# Replacements in an antibody Fv against a THUMP domain-containing protein

The target is a THUMP domain-containing protein, with this sequence: EVIMGYQGEMSLKGLNRNQFESTMMKILRYRLKTVGKFRVYCTQSTFYMEPEEDDIDMDLAFERVSKVFGLAALSRAVVCEKDFDTICQTAEDYLGDSLHGIKTFKVEARRSDKTFPMTSPELMRELGAYLLGRHNYLRVDVKNPQFKVIVEIRDYGAYIHGPKIPGEGGLPVGTSGR

The starting Fv, numbered sequentially along each chain, is: VH: DVQLQESGPSLVKPSQTLSLTCSVTGDLKFKHRWSWIRKFPGNRLEYMGYVSPLGKTDYNPSLKSRISITRDTSKNQYYLDLNSVTTEDTATYYCANKGLKYWGQGTLVTVSA VL: DIVLTQSPATLSVTPGNSVSLSCRASQSVKIFLHWYQQKSHESPRLLIKFISTLLSGIPSRFSGSGSGTDFTLSINSVETEDFGMYFCQQAYSPNLTFGGGTKLEIK

Here is the predicted structure of the unmutated complex.
Amino acid sequence: EVIMGYQGEMSLKGLNRNQFESTMMKILRYRLKTVGKFRVYCTQSTFYMEPEEDDIDMDLAFERVSKVFGLAALSRAVVCEKDFDTICQTAEDYLGDSLHGIKTFKVEARRSDKTFPMTSPELMRELGAYLLGRHNYLRVDVKNPQFKVIVEIRDYGAYIHGPKIPGEGGLPVGTSGR
Amino acid sequence: DVQLQESGPSLVKPSQTLSLTCSVTGDLKFKHRWSWIRKFPGNRLEYMGYVSPLGKTDYNPSLKSRISITRDTSKNQYYLDLNSVTTEDTATYYCANKGLKYWGQGTLVTVSA
Amino acid sequence: DIVLTQSPATLSVTPGNSVSLSCRASQSVKIFLHWYQQKSHESPRLLIKFISTLLSGIPSRFSGSGSGTDFTLSINSVETEDFGMYFCQQAYSPNLTFGGGTKLEIK
Repeated sequence: EVIMGYQGEMSLKGLNRNQFESTMMKILRYRLKTVGKFRVYCTQSTFYMEPEEDDIDMDLAFERVSKVFGLAALSRAVVCEKDFDTICQTAEDYLGDSLHGIKTFKVEARRSDKTFPMTSPELMRELGAYLLGRHNYLRVDVKNPQFKVIVEIRDYGAYIHGPKIPGEGGLPVGTSGR
Repeated sequence: DVQLQESGPSLVKPSQTLSLTCSVTGDLKFKHRWSWIRKFPGNRLEYMGYVSPLGKTDYNPSLKSRISITRDTSKNQYYLDLNSVTTEDTATYYCANKGLKYWGQGTLVTVSA
Repeated sequence: DIVLTQSPATLSVTPGNSVSLSCRASQSVKIFLHWYQQKSHESPRLLIKFISTLLSGIPSRFSGSGSGTDFTLSINSVETEDFGMYFCQQAYSPNLTFGGGTKLEIK
């Protein structure tokens, strides 16, 4: 399991991006220090916070970093092999409990690694079918789903998570995480 | 790639518990979900269940009252316990990932008085 | 449980000829149908995922087709190394199930 922190449109502030990212990583490392050992790095406007030991309290870790100023949004994700069968199993294992007690959902897929053999529409359609087969009480609502299952195919692996959580500092403009 | 090896006794008496270990080595870049499958005399394959890296389990309903699959992530080992065995539990037992791509070599377990 | 029925139970073929193996499901398994080969004294080997996707390292003479409930594994120009058992397996329902197998043997 990994925590992903997303930068907003802050690059338009005229500030040194490298200095901002370096400062953010220092703050994130400090906030995580008392929870456990984490690897913290940033690529392409995404901060990754990966646990380096077992038995880390990830609920506490997420709570601590969710309060950090400068993040537009956060998510808790799992990473798996870029293999559709594995993606299906991982999505069910990680998010299956979150699908209980709701009636509508949607699968969203993003592919920064274009070499993956399925297109985003194919991924959304076929993962949706897999989850419906295990959760026959659900229906797909592309317009206003109660829960989003999100798959991001990146260079390192496939990242699977639920809806992003808004970060701190956006309260006066609370629609910015939309 | 990943290598798996089953280990445990080859002979178990009826009413006892069958206990097997799966040892996993190789490229563990990603954490896997590990399953147990058995092959009966006569070439019938039966999925038994799996355990996830976080300890989540799901078992074949026909075995649910007798089966336990557990893990020790520090040793990269996964365990099968099957209680109250009978001669009908004689089979070759395999560990495999949940996607059933990586398989162990299999170990024959005979249940006999 | 979803029952997979494979036919024929045994298929005898002369090397160089082509064969087709059938798998029928008791209900739709969508695309979640896989094929395995198992030779004597070996572990099962995954050949094809999701009806028709060949795994890396599997010879191109193997192919899969079908939809919903009716599936076929085809071997074009059978080689001596292809003899053994072939199983289909569904991953649509949580309780994974296998077909009874087809034995491919030399004629």

All structures and binding outcomes described here come from computation, and none from experiment.

## VL I31A+Y92H

Computed binding goes down sharply with VL I31A+Y92H, so the starting design remains the baseline. There, VL I31 rests against target E126, while VL Y92 lies against target G133 and hydrogen-bonds through its backbone to target R134. The variant cannot be placed reliably on the target. Both replacements remove nonpolar surface, a possible cause, but their effects cannot be separated.

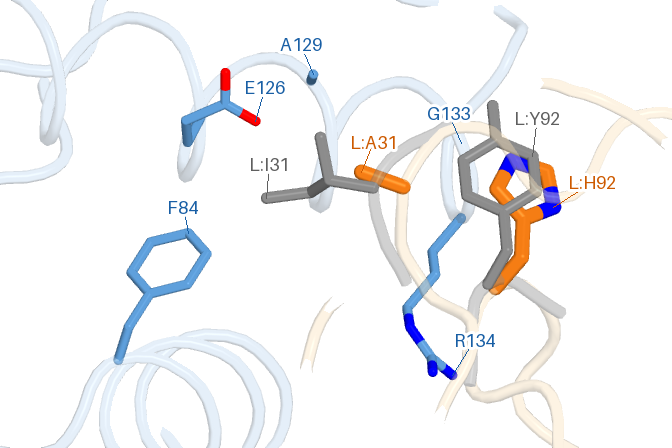
VL I31A+Y92H, with old side chains in gray, new ones in orange, and target F84, E126, A129, G133 and R134 in blue. These views use one predicted model apiece and draw its polar contacts as dashes; the description keeps to bonds found in a majority of the models.

## VH F30R+S52T

VH F30R+S52T ranks far lower than the baseline and is dropped. The ring of VH F30 contacts target V79, C80, E81, Y156 and G157, whereas VH S52 only grazes target D93. No dependable binding arrangement emerges for the variant. A charged arginine probably suits this largely nonpolar patch poorly, although the threonine may also contribute.

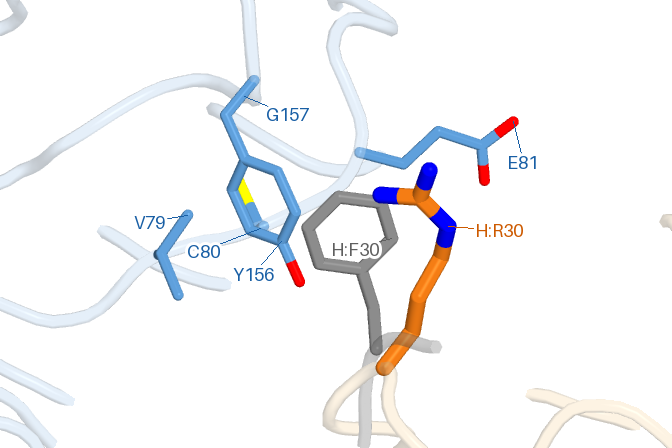
VH F30R, laid onto the baseline pose, beside target V79, C80, E81, Y156 and G157.

## VH L54F + VL S93G

Predicted binding is improved by VH L54F + VL S93G, which becomes the baseline. VH L54 in CDR-H2 has no lasting target contact, but phenylalanine reaches target V78 and Y94, plausibly burying more nonpolar surface. VL G93 keeps the backbone hydrogen bond to target R134, which needs no side chain. Nearby, VH K56 trades a hydrogen bond to the target D93 backbone for a salt bridge with target D97. Either replacement could account for the gain.

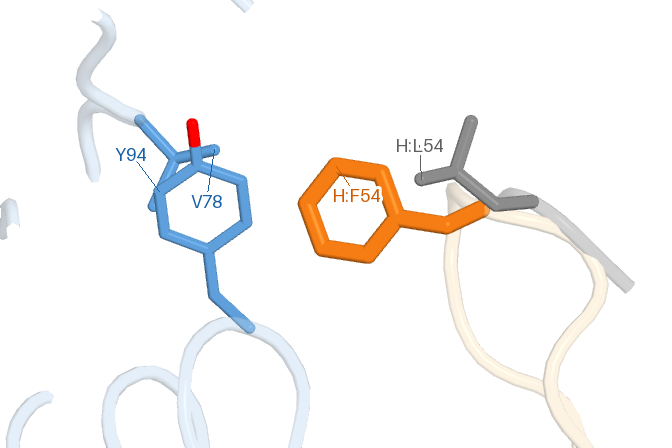
VH L54F beside target V78 and Y94.

## VL K49H+Y92V

VL K49H+Y92V is expected to hurt binding severely and is not kept. The framework residue VL K49 forms salt bridges with target D83 and D85, which a mostly neutral histidine is unlikely to sustain. At VL 92, a short, branched valine replaces the ring next to target G133. The variant's placement is too uncertain to show which loss matters.

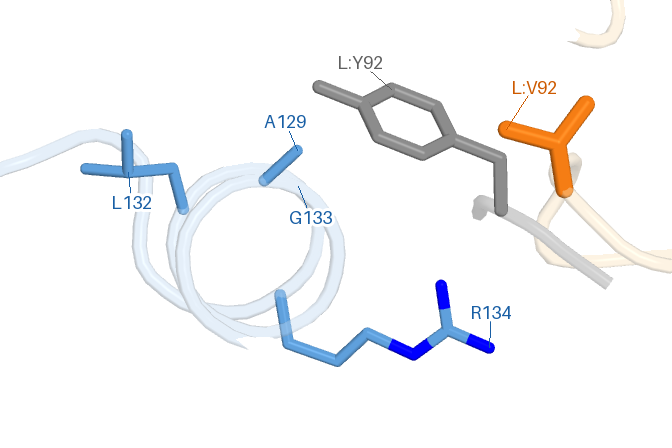
VL Y92V beside target A129, L132, G133 and R134.

## VH F30H+R33Q+F54I + VL P94A

With VH F30H+R33Q+F54I + VL P94A, predicted binding is reduced and the baseline stands. VH H30 retains only target Y156 from the phenylalanine's patch. VH Q33 keeps a hydrogen bond to target T90 but loses the salt bridge with target D93. VH I54 contacts target E1 and Y94 instead of V78 and Y94, and VL 94 stays marginal.

The Fv also shifts, separating VL I31 from target E126 and breaking the VL A91 backbone bond to target R134. Reduced nonpolar contact and lost charge pairing are both plausible causes.

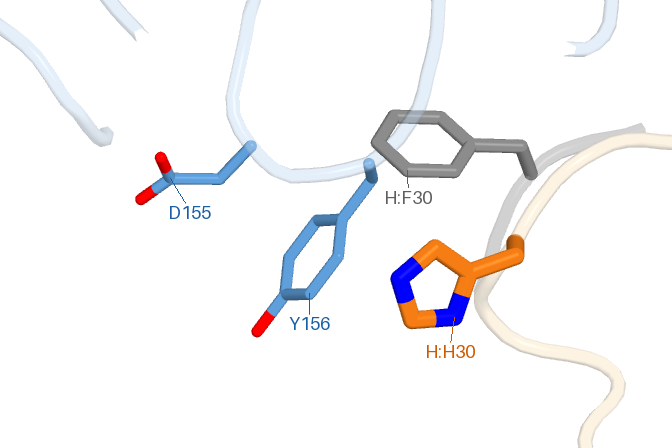
VH F30H beside target D155 and Y156, with the old binder laid onto the new pose.

## VL Y92E+G93D

Computed binding falls steeply for VL Y92E+G93D, and the variant is discarded. In the baseline, both CDR-L3 positions hold target R134 through backbone hydrogen bonds. Acidic side chains might seem to complement that arginine, yet no credible complex is predicted. Possible reasons are the missing aromatic ring, a less flexible loop, and added negative charge facing a generally acidic site.

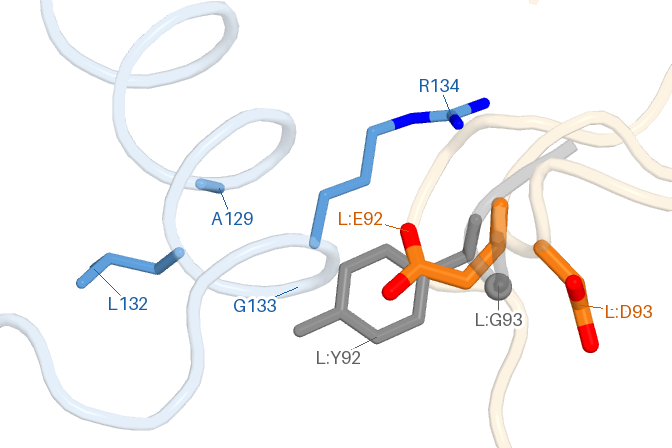
VL Y92E+G93D beside target A129, L132, G133 and R134.

## VH G99A + VL A91I

VH G99A + VL A91I ranks far higher and is carried forward as the baseline. VH G99 in CDR-H3 only brushes target D85 and Q89, whereas alanine settles against D85. VL I91 preserves the backbone bond to target R134.

Elsewhere, VH H32 gains a hydrogen bond to target E81, and VH K29 and K56 gain bonds to the backbones of target Y156 and E92, respectively. VH R33 lets go of target T90, and VH K56 of target D97. The added nonpolar bulk may seat the loops better, but neither replacement is tested alone.

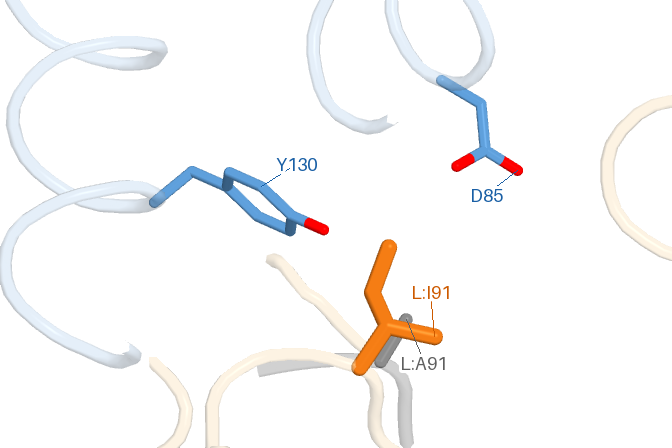
VL A91I beside target D85 and Y130.

## VH W34Q+K98R+K101R + VL S52K

Computed binding goes up with VH W34Q+K98R+K101R + VL S52K, and all four replacements enter the baseline. Only VH 98 contacts the target steadily, with arginine keeping the lysine's salt bridge to target E81. VL F32 gains contact with target F84, VH H32 now leans on target E81 without a hydrogen bond, and VL K49 loses target D85. These contacts do not clearly explain the gain, though extra positive charge may suit the acidic surface.

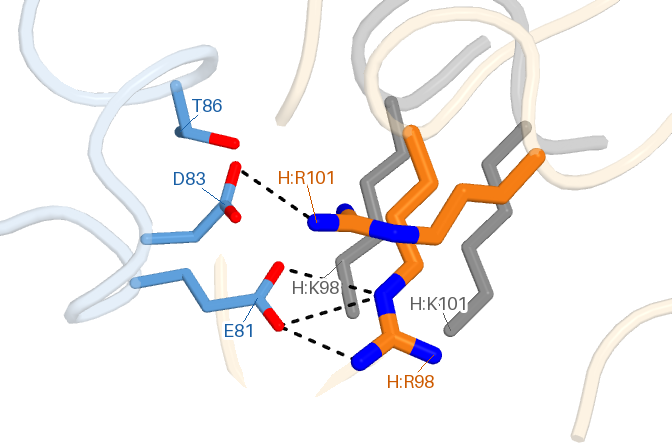
VH K98R+K101R beside target E81, D83 and T86.

## VH F54V + VL K49T

Predicted binding is essentially unchanged by VH F54V + VL K49T, so the baseline is retained. VH V54 still touches target D93 but no longer reaches target V78 or Y94. VL T49 gives up the salt bridge with target D83. Neither the ring nor this charge pair appears essential in this background.

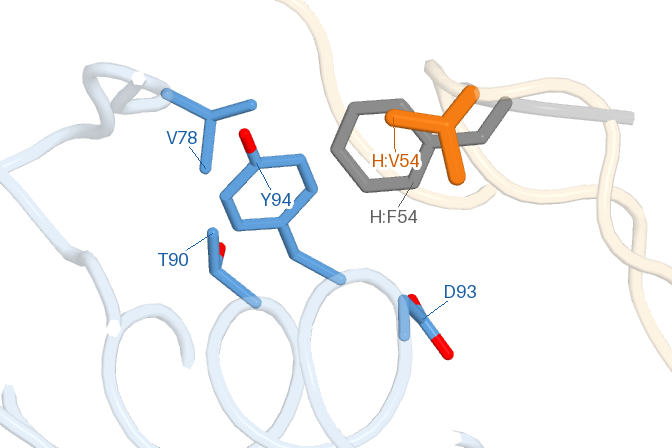
VH F54V beside target V78, T90, D93 and Y94.

## VH R33H + VL F50Y

VH R33H + VL F50Y greatly reduces predicted binding and is rejected. VH H33 sits against target Q89 and D93 but lacks the arginine's salt bridge. VH Y50 also loses its hydrogen bond to target D93, while VH S52 gains one.

VL Y50 stays on target F84 and D85 and adds a bond to the D85 backbone. VL K49 regains its salt bridge with that aspartate, but VL H34 loses its hydrogen bond to it. The new polar contacts apparently fail to offset the disruption around the two target aspartates.

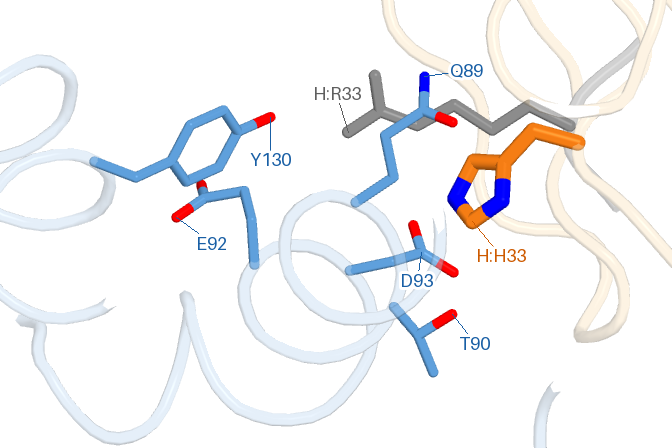
VH R33H beside target Q89, T90, E92, D93 and Y130.

## VH R33Y+A99Y

The VH R33Y+A99Y variant ranks much lower and is set aside. VH Y33 contacts target Q89, T90 and D93, hydrogen-bonding to D93 and the Q89 backbone. However, target D93 again loses both its salt bridge and its bond with VH Y50. VH Y99 only skims target D85, where alanine fits closely. This suggests that neutral contacts substitute poorly for charge at VH 33, that a ring is too large at VH 99, or both.

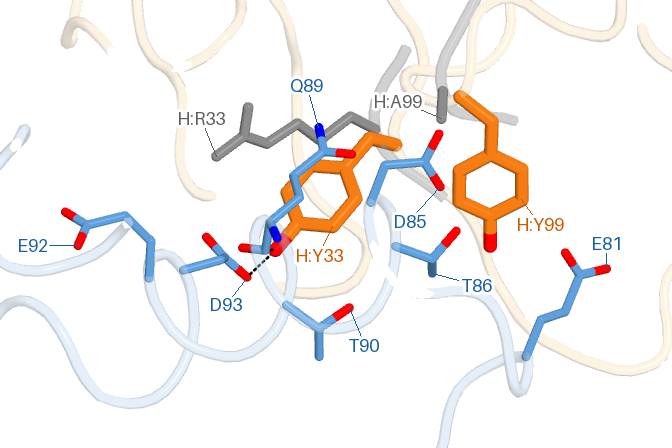
VH R33Y+A99Y beside target D85, Q89, T90 and D93.

## VL H34R+F50G

VL H34R+F50G leaves computed binding about level and is not adopted. At VL 34, a hydrogen bond to target D85 becomes a salt bridge, while VL G50 loses the ring's contacts with target F84 and D85. VL I91 takes over from VH A99 against target D85, and VL F32 exchanges target A129 for C88. The new charge pair may compensate for the missing ring.

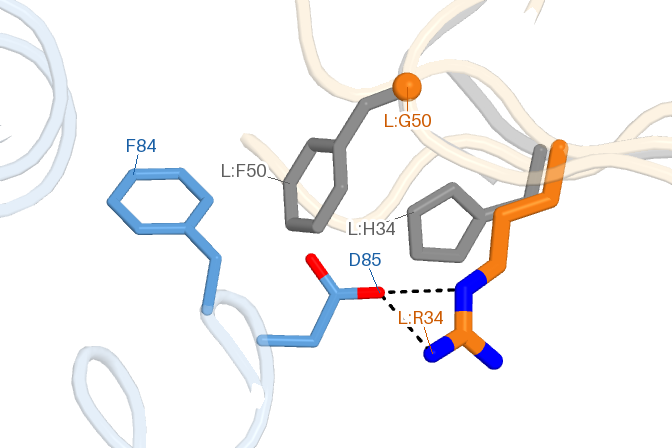
VL H34R+F50G beside target F84 and D85.

## VH F30V+K56N + VL Y92F+G93Y

VH F30V+K56N + VL Y92F+G93Y is expected to hurt binding, and the baseline holds. VH V30 scarcely reaches target V79 and C80, and its neighbors VH K29 and H32 lose target Y156 and E81, respectively. VL Y93 loses the backbone bond to target R134, which now lies near the like-charged VH R33.

These changes seem to outweigh the gains. VH N56 bonds to the target D93 backbone, and VL F92 spreads across target A129, Y130 and G133 while keeping its own bond to target R134.

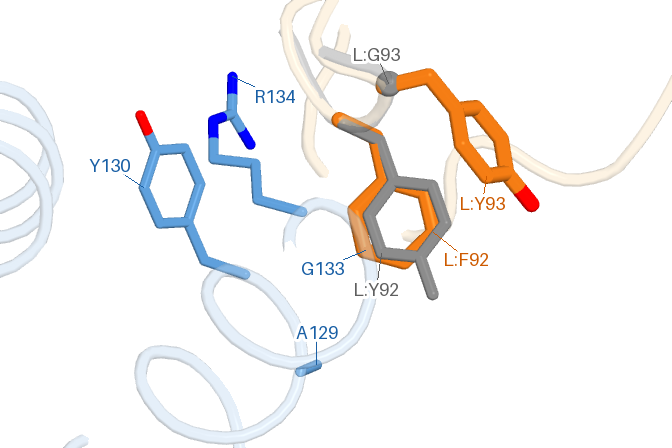
VL Y92F+G93Y beside target A129, Y130, G133 and R134.

## VH Y50Q+A99F

A large drop in computed binding follows VH Y50Q+A99F, which is not retained. VH Y50 lies against target D93 and hydrogen-bonds to it, whereas glutamine makes only faint contact with target Q89. VH F99 meets target Q89 instead of D85. VL H34 loses its bond to target D85, although VL K49 gains a salt bridge there. As with tyrosine, a ring at VH 99 may crowd this region, but its effect cannot be separated from the loss of VH Y50.

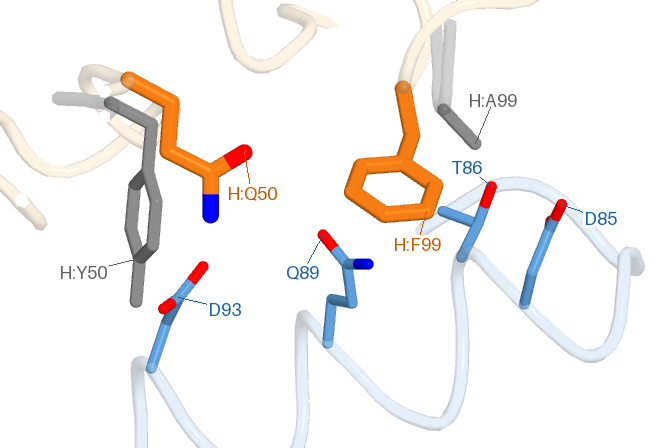
VH Y50Q+A99F beside target D85, T86, Q89 and D93.

## VH W34Q+L54F+K98R+G99A+K101R + VL S52K+A91I+S93G

The best design carries these eight replacements, ranks far higher than the starting Fv, and has a confidently predicted interface.

Its sequence is: VH: DVQLQESGPSLVKPSQTLSLTCSVTGDLKFKHRQSWIRKFPGNRLEYMGYVSPFGKTDYNPSLKSRISITRDTSKNQYYLDLNSVTTEDTATYYCANRALRYWGQGTLVTVSA VL: DIVLTQSPATLSVTPGNSVSLSCRASQSVKIFLHWYQQKSHESPRLLIKFIKTLLSGIPSRFSGSGSGTDFTLSINSVETEDFGMYFCQQIYGPNLTFGGGTKLEIK

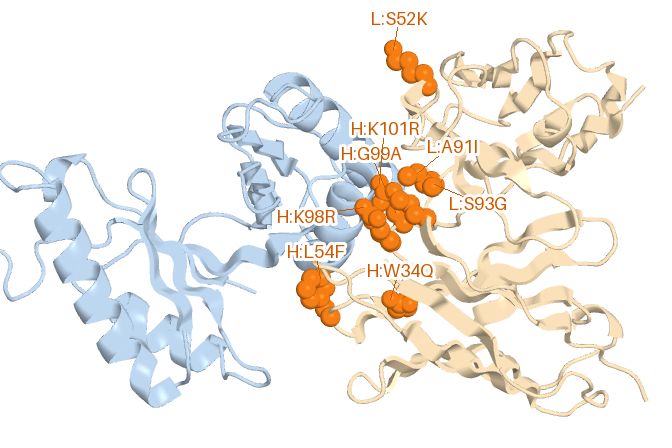
The whole final complex, with the target in pale blue, the binder in pale orange, and side chains that differ from the start as orange spheres.

The predictions favor a binder that meets this target's acidic residues with positive charges and hydrogen-bond donors. VH R33 and Y50 engage target D93, VH R98 pairs with target E81, and histidine or arginine at VL 34 serves target D85. The largest predicted gain comes from a small alanine at VH 99 together with isoleucine at VL 91.

Around these polar contacts, the models favor aromatic side chains: VH F30 on the patch around target V79 and Y156, VL F32 against target F84 and Y130, and a ring at VL 92 beside target G133. The backbone of VL 91–93 holds target R134, with glycine or serine at VL 93 preserving that position's bond. VH 54, VL 49 and VL 50 appear more tolerant, at least in certain combinations.

The predictions argue against a charged, polar or smaller residue at VH 30, loss of the charge at VH 33 or the tyrosine at VH 50, large rings at VH 99, and acidic residues at VL 92 and 93. Every variant combines replacements, so each preference is an inference from their joint effects.